# Designing a minibinder against the venom metalloproteinase TtrivMP_A

The target is TtrivMP_A, an antarease-like metalloproteinase from the venom of the scorpion Tityus trivittatus.

Target sequence: NDCIVVEYYIVTDSAFTKRFKSNSALTNYVTVMFTGVQNLMDTLELGIGVRLLGVTAFNEETEPSFIKDNLIPGPPEAFEPDVLITAMSQYYCNHQTGLAKDTDLIFLITARGMGDPREDGTVDINTAGIANSAGVCKPCLKAGIATDDSNYNERVDTLAHESVHLLGSPHDGEGPDQVSVEGSPGAANCPAKAGYIMGNRKDPNKYKFSPCTKKCVEYLLSKPTAFCIFEQCSDF

The site includes a target strand running through G54 to A57, a helical stretch from N23 to T31, and the loops around F58 and G98. The binder has 78 residues, and its starting form cannot be placed on the target with confidence.

Starting binder: MLIILIDDDGFKLYLDLEVREEGGKRVAEVDVEDAFVEGEMSNDEKLDRFIDELEELIKAQGYDIKDIRARLKKLLKK

Co-folded model of the target and the binder:
Amino acid sequence: NDCIVVEYYIVTDSAFTKRFKSNSALTNYVTVMFTGVQNLMDTLELGIGVRLLGVTAFNEETEPSFIKDNLIPGPPEAFEPDVLITAMSQYYCNHQTGLAKDTDLIFLITARGMGDPREDGTVDINTAGIANSAGVCKPCLKAGIATDDSNYNERVDTLAHESVHLLGSPHDGEGPDQVSVEGSPGAANCPAKAGYIMGNRKDPNKYKFSPCTKKCVEYLLSKPTAFCIFEQCSDF
Amino acid sequence: MLIILIDDDGFKLYLDLEVREEGGKRVAEVDVEDAFVEGEMSNDEKLDRFIDELEELIKAQGYDIKDIRARLKKLLKK
Repeated sequence: NDCIVVEYYIVTDSAFTKRFKSNSALTNYVTVMFTGVQNLMDTLELGIGVRLLGVTAFNEETEPSFIKDNLIPGPPEAFEPDVLITAMSQYYCNHQTGLAKDTDLIFLITARGMGDPREDGTVDINTAGIANSAGVCKPCLKAGIATDDSNYNERVDTLAHESVHLLGSPHDGEGPDQVSVEGSPGAANCPAKAGYIMGNRKDPNKYKFSPCTKKCVEYLLSKPTAFCIFEQCSDF
Repeated sequence: MLIILIDDDGFKLYLDLEVREEGGKRVAEVDVEDAFVEGEMSNDEKLDRFIDELEELIKAQGYDIKDIRARLKKLLKK
């Protein structure tokens, strides 16, 4: 019986990196995030493990072009999410080496906001994360982005939320046309108001995935392109 | 640039890389004092794999690699 393990490569932009006084503080922060992500993924009841394989924390000097070239100057500095995820996806599509090649998902964590530019040059910060639909295992689509500007618990929810987009789930309330997997059941039968992670995140369900999310992810797991996250179970 | 590599057993290799321009090339270099390990490395094959992964990541970022394998192996013998 094969085990399901989603392997992550995390990259952080300079704004996130400089939040930390030491390399140890950044490392502990990201490591603790992934304990939280595992806990949320467990609510799918699909036996999906979450494994962090590595982090690259960029500073201003080392930030790659997909970040530098798409920064909207501030104050505050921000990104347009559709532009950034497209650039990130193209960047890693063209740089399939090392951890970027070997992991199932790549996430950018940024301390900069995301949203829609206004005509006055400001940005309407309205987006906590974005991810490619059903992009898991696909070298040119396995990217996600989550913002993290010091809201301690919201970052874990956002990361889990975007992770299941990559695993083939839309928002609760959305039909199968919002999923890039032909034949997906979609989530139209699970209203956003029920308060699950893929809906409007309200008590008591804000730390759980809905039954529709489970069905969508389970459906993706049945597809050949998801097989990169299956591995031989190790001895317990 | 901080790079962290983590294996299945919780071993972590932490590298704070210095980057600079040297003779028209972009160079990444490990200072031995800026590299740390946490946990027990499960075997030498995993260490070599980690170093290979690190070198691939640095090269993908457009940097030449300088003395990383030798410096890391020296660090781990201390």

All structures and outcomes here are computed rather than measured, and real binding may differ.

## Round 1: E53Y/L57E/K74S

Logged E53Y/L57E/K74S. Predicted affinity for the target: greatly improved. The binder now has a defined pose. On its first helix, Y53 lies against target G98, L99 and D102, hydrogen bonding to D102 and to the backbone of the other two. Binder E57 hydrogen bonds to target Y9 and the L99 backbone, while S74, on the second helix, makes no lasting contact. The first two replacements are the likelier contributors, though this round cannot separate them. All three carry forward as the current lead.

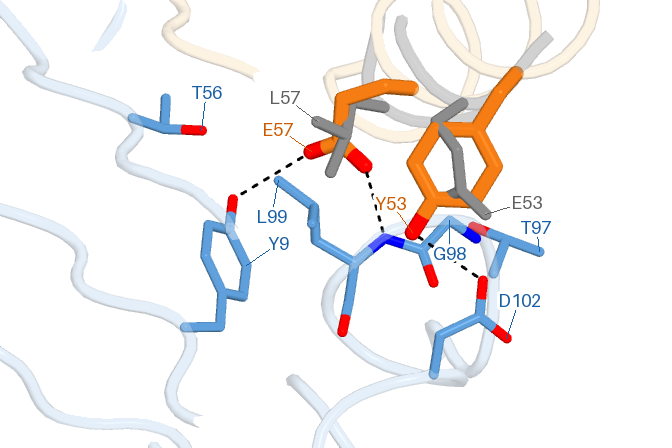
E53Y and L57E, with old side chains in gray, new ones in orange, and target Y9, T56, T97, G98, L99 and D102 in blue. Dashes in these pictures mark polar contacts in a single prediction; the text counts only contacts that most of the models share.

## Round 2: I4Y/V19Q

Once I4Y/V19Q is made, the binder is expected to grip the target far more loosely than the current lead does. In the lead, I4 on the first strand pairs its backbone with target V55 and packs against T27 and V55, while V19 on the second strand meets target E61 and T62. The variant has no reliable placement. Tyrosine may be too bulky for position 4, but the polar glutamine could also be responsible. Neither is kept.

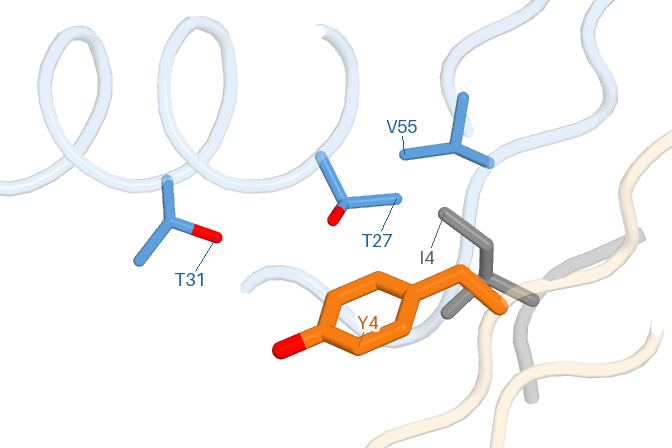
I4Y with target T27, T31 and V55.

## Round 3: I4L/K12E

In this model, I4L/K12E appears to leave the binder no better or worse at binding the target. Binder L4 reproduces isoleucine's contacts with target T27 and V55, as suits an aliphatic side chain of equal size. On the second strand, binder K12 only grazes target T31 and E12 has no stable partner, which may be why reversing the charge matters little. The lead is unchanged.

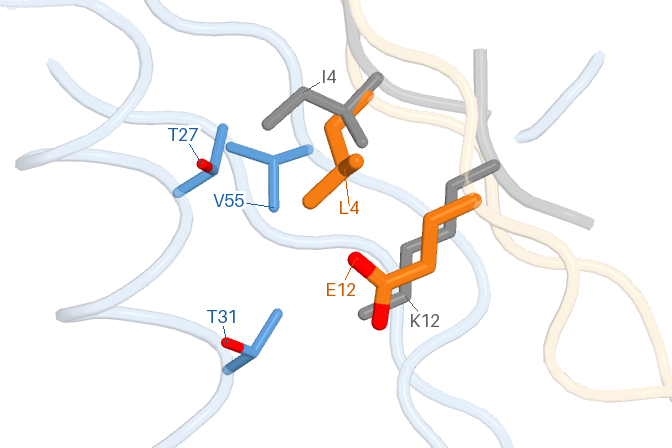
I4L and K12E with target T27, T31 and V55.

## Round 4: L2D/I3K/E57L

Predicted binding after L2D/I3K/E57L is far worse than that of the current lead. Binder L2 normally packs against target N23 and A57 and pairs with the A57 backbone, while I3 just brushes target V55 and T56. The replacements put charges on this strand and remove the binder carboxylate that bonds to target Y9 and L99. Any of these could explain why no convincing pose remains, and all are dropped.

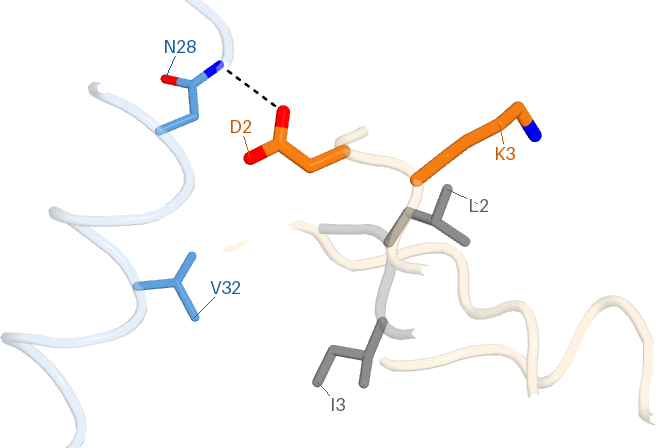
L2D and I3K with target N28 and V32, the old binder superimposed on the new pose.

## Round 5: I3L/I4Y/V19N

Against the target, the I3L/I4Y/V19N form is predicted to perform far worse than the current lead. It finds no dependable position and is set aside. As in round 2, tyrosine replaces the binder side chain facing target T27 and V55, and an amide replaces the valine beside target E61 and T62. The repetition casts suspicion on these two over the conservative I3L, without distinguishing between them.

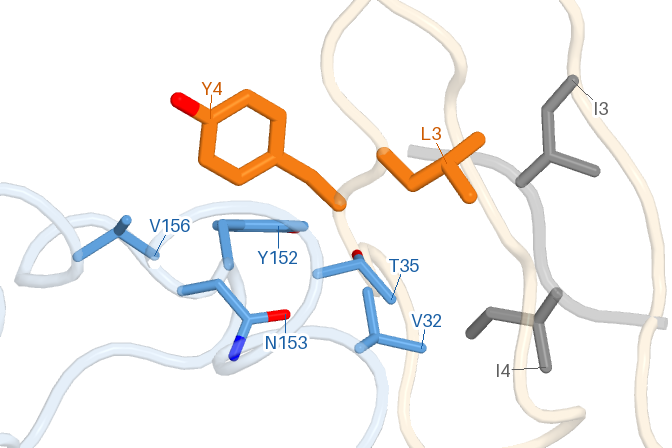
I4Y and I3L with target V32, T35, Y152, N153 and V156, the old binder overlaid on the new pose.

## Round 6: I4L/Y14V

Logged I4L/Y14V. Predicted affinity for the target: improved. Binder L4 keeps the packing and backbone pairing at target V55. On the second strand, V14 touches target T27 as the tyrosine did. Elsewhere, binder L2 gains contact with target L26, and binder F36 with target S24. A smaller residue at 14 may let the sheet settle against the target helix. Round 3 hints that I4L does little by itself, though neither replacement is tested alone. Both enter the lead.

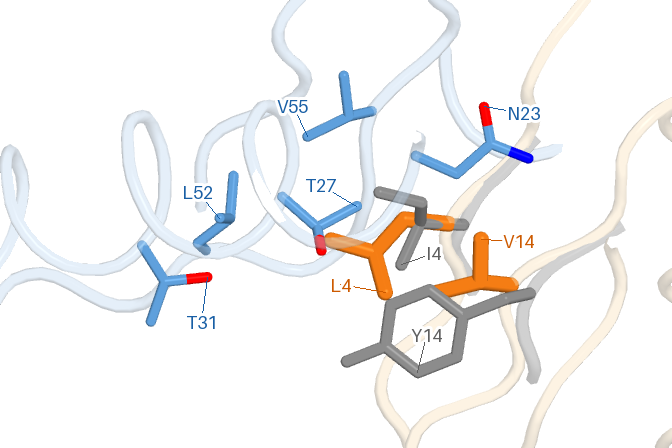
I4L and Y14V with target N23, T27, T31, L52 and V55.

## Round 7: Q61L/L72I

Once Q61L/L72I is made, the binder is expected to hold the target more tightly than the current lead does. On the first helix, binder Q61 hydrogen bonds to target Y9 and rests on F58. Leucine gives up the hydrogen bond but keeps the F58 contact, and a nonpolar side chain plausibly suits that aromatic ring better. Binder position 72 has no persistent target contact either way, although an effect through the fold is possible. Both replacements are kept.

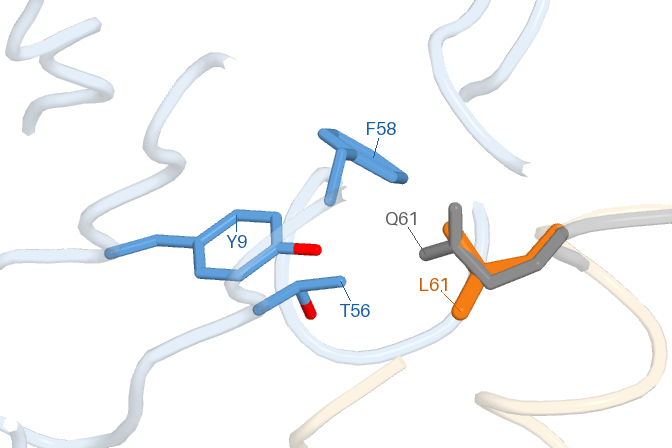
Q61L with target Y9, T56 and F58.

## Round 8: A60N

In this model, A60N appears to leave binding about where it is. Binder A60, on the first helix, only skims target H95 and T97, whereas asparagine packs against T97 and hydrogen bonds to it. However, binder E57 loses its bond to target Y9, and binder L4 its contact with target T27. The gains and losses may cancel, and the lead retains alanine.

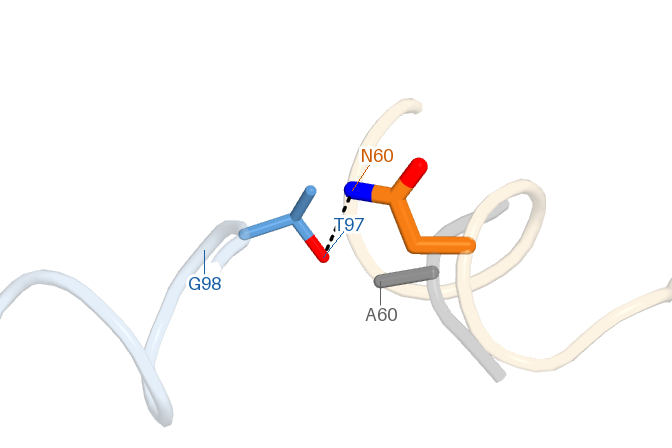
A60N with target T97 and G98.

## Round 9: L2D/N43S/L61S

Computed binding after L2D/N43S/L61S is far worse than that of the current lead. No trustworthy pose emerges. Two binder leucines turn polar: L2, which lies against target N23 and A57, and L61, which lies against target F58. Binder N43 sits in a loop with no regular target partner, so lost nonpolar packing is the more plausible cause. None carries forward.

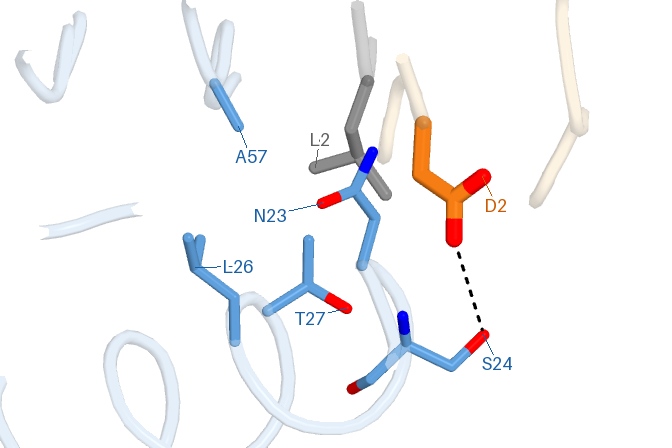
L2D with target N23, S24, L26, T27 and A57.

## Round 10: M1T/I3F

Against the target, the M1T/I3F form is predicted to fare far worse than the current lead. Binder M1 spans target T56, F58 and T62. The shorter threonine adds a hydrogen bond to T62 but lets go of T56, which binder F3 now touches. Binder D34 and F36 lose target N23, suggesting a shift that a new salt bridge from binder D8 to target R51 cannot offset. The pair is discarded.

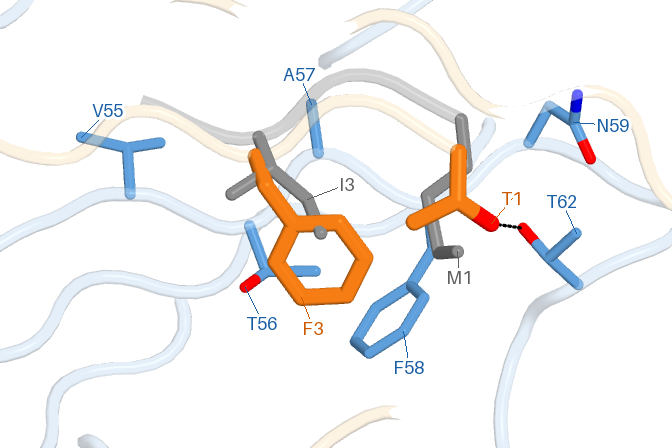
M1T and I3F with target V55 to N59 and T62.

## Round 11: V14T

Logged V14T. Predicted affinity for the target: worsened. Threonine has nearly valine's shape, with a hydroxyl in place of a methyl. In the current lead V14 only brushes target N23 and T27, and T14 brushes just T27, so direct contacts explain little. The effect may be indirect, since binder D34 and F36 again lose target N23 and binder Y53 loses its bond to target G98. Valine stays.

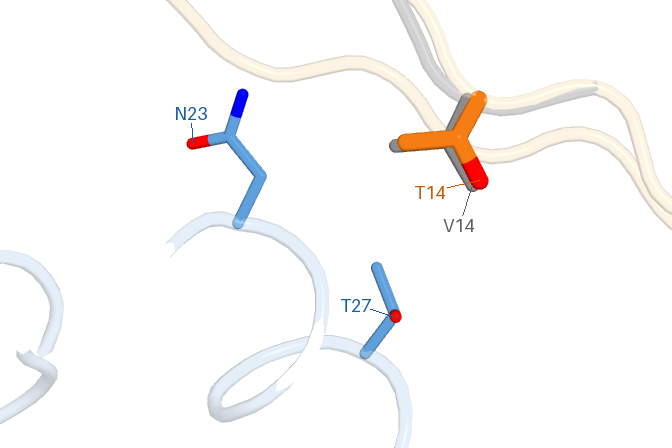
V14T with target N23 and T27.

## Round 12: M1H/L4V/I6M

Once M1H/L4V/I6M is made, the modelled binder grips the target much more loosely than the current lead does. All three lie on the first strand. H1 and V4 keep their predecessors' partners, while M6 keeps its backbone bond to target L53 but, unlike I6, packs against L52 without L53. Binder V19, D34 and Y53 also lose contacts. Backbone pairing apparently needs well-fitted side chains too, though no single replacement can be blamed. The lead stands.

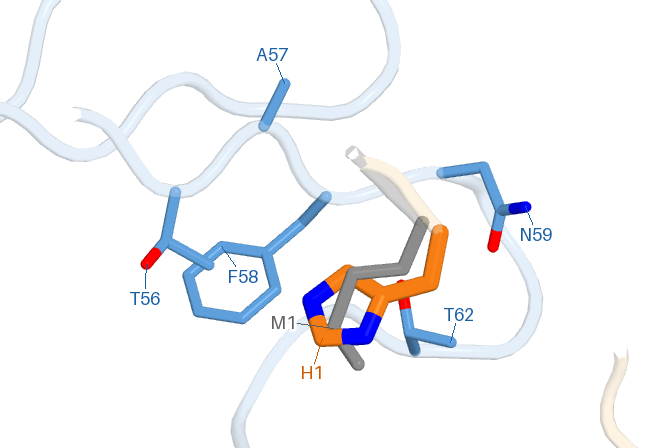
M1H with target T56 to N59 and T62.

## Round 13: D34Q

In this model, D34Q appears to leave the binder slightly better at binding the target. This binder loop position makes a backbone hydrogen bond with target N23 both before and after. The new contact is a hydrogen bond from binder D16 to the same N23. Removing a nearby negative charge may help D16 take up that position. Q34 joins the lead.

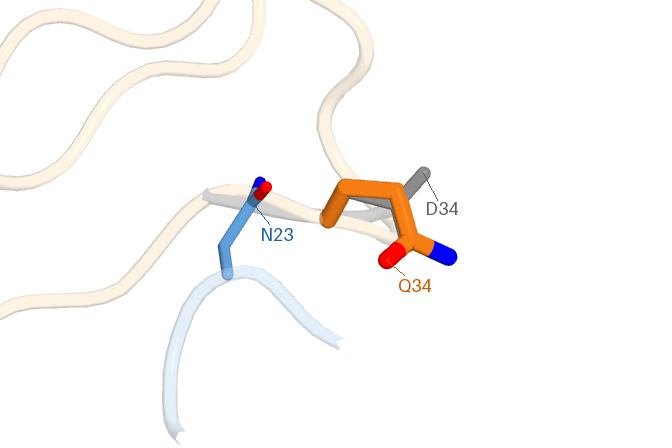
D34Q with target N23.

## Round 14: L4Y/E57M

Predicted binding after L4Y/E57M is far worse than that of the current lead. The binder loses its defined pose, as in the other variants with tyrosine at 4. This time binder V19 is intact, which strengthens the case for crowding at target T27 and V55. Still, methionine cannot reproduce the hydrogen bonds of binder E57 to target Y9 and L99, so the cause remains ambiguous. Both are dropped.

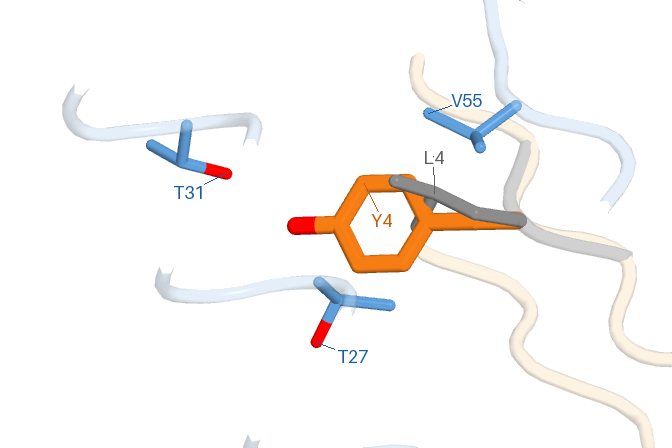
L4Y with target T27, T31 and V55.

## Round 15: L2N

Against the target, the L2N form is expected to perform far worse than the current lead. Replacing the leucine that lies against target N23 and A57 is enough to leave no credible pose. Asparagine is uncharged, so together with the two aspartate variants this points to a need for nonpolar packing at binder position 2, beyond merely avoiding charge. Leucine stays.

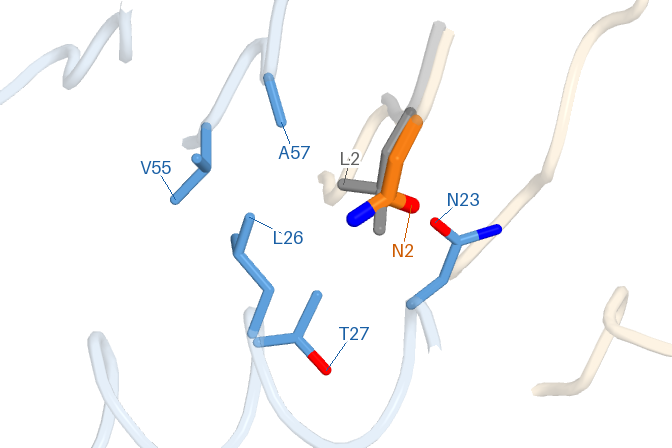
L2N with target N23, L26, T27, V55 and A57.

## Round 16: Y53E

Logged Y53E. Predicted affinity for the target: worsened. This reverses one replacement from round 1 and isolates the tyrosine's contribution. Glutamate still bonds to the target G98 backbone and adds a salt bridge to K101. But it loses the contacts with target L99 and sets a negative charge near D102, where tyrosine offers a hydrogen bond. Those costs probably outweigh the salt bridge, and binder Y53 is retained.

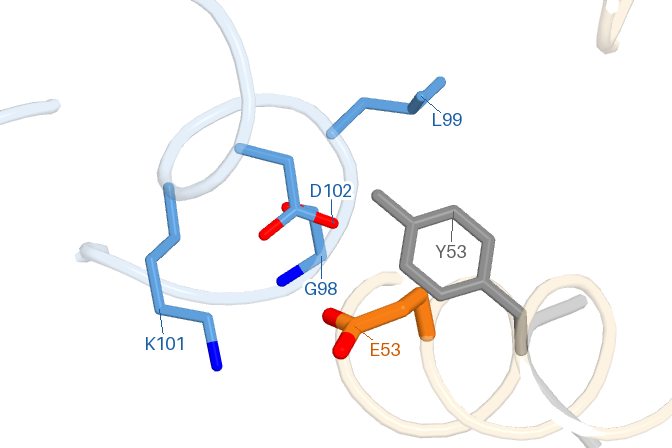
Y53E with target G98, L99, K101 and D102.

## Round 17: L4F

Once L4F is made, the binder is expected to grip the target more loosely than the current lead does. Phenylalanine preserves the contacts with target T27 and V55, yet binder M1 loses target T56, and binder Q34 and F36 lose target N23. The ring seems to fit only by displacing other parts of the interface, which agrees with the tyrosine variants. Leucine is kept.

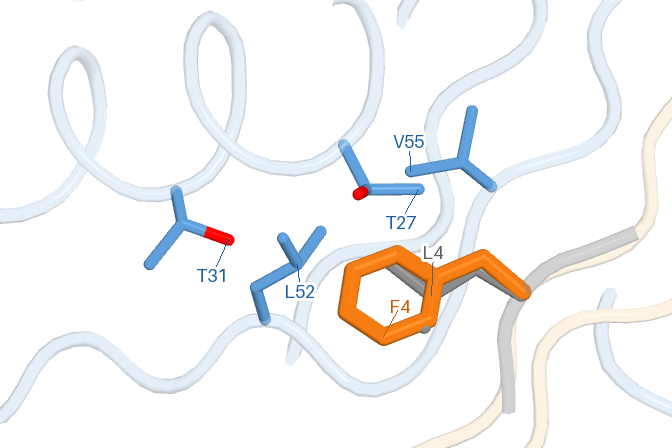
L4F with target T27, T31, L52 and V55.

## The resulting design: I4L/Y14V/D34Q/E53Y/L57E/Q61L/L72I/K74S

The best design overall is the lead from round 13, which also carries the replacements of rounds 1, 6 and 7. It is predicted to bind far better than the start, with moderate confidence in the modelled interface.

Final binder: MLILLIDDDGFKLVLDLEVREEGGKRVAEVDVEQAFVEGEMSNDEKLDRFIDYLEEEIKALGYDIKDIRARIKSLLKK

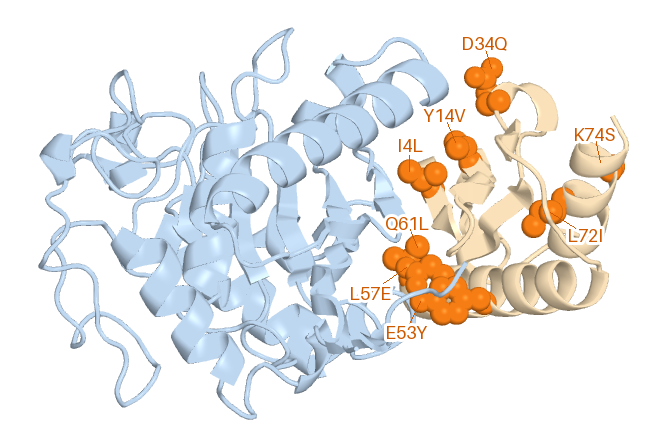
The whole final complex, with the target in pale blue, the binder in pale orange, and side chains that differ from the start as orange spheres.

## What this target wants from a binder

The predictions favor a binder strand that pairs with the target backbone, with binder L2, L4 and I6 opposite target A57, V55 and L53. Position 2 does best with nonpolar leucine, and position 4 with leucine or isoleucine. Binder M1, I6 and V19 add packing, although their alternatives appear only alongside other replacements.

On the binder's first helix, they favor tyrosine at 53 for target G98, L99 and D102. With less direct support, they favor glutamate at 57 for target Y9 and the L99 backbone, and leucine at 61 for target F58. Near target N23, they favor a small nonpolar valine at binder position 14 and, slightly, neutral glutamine at 34, with binder D16 and F36 completing the patch.

The predictions argue against polar residues at binder position 2, aromatic rings at 4, threonine at 14 and an acid at 53. They also give little reward for an added hydrogen bond or salt bridge when established contacts are lost elsewhere.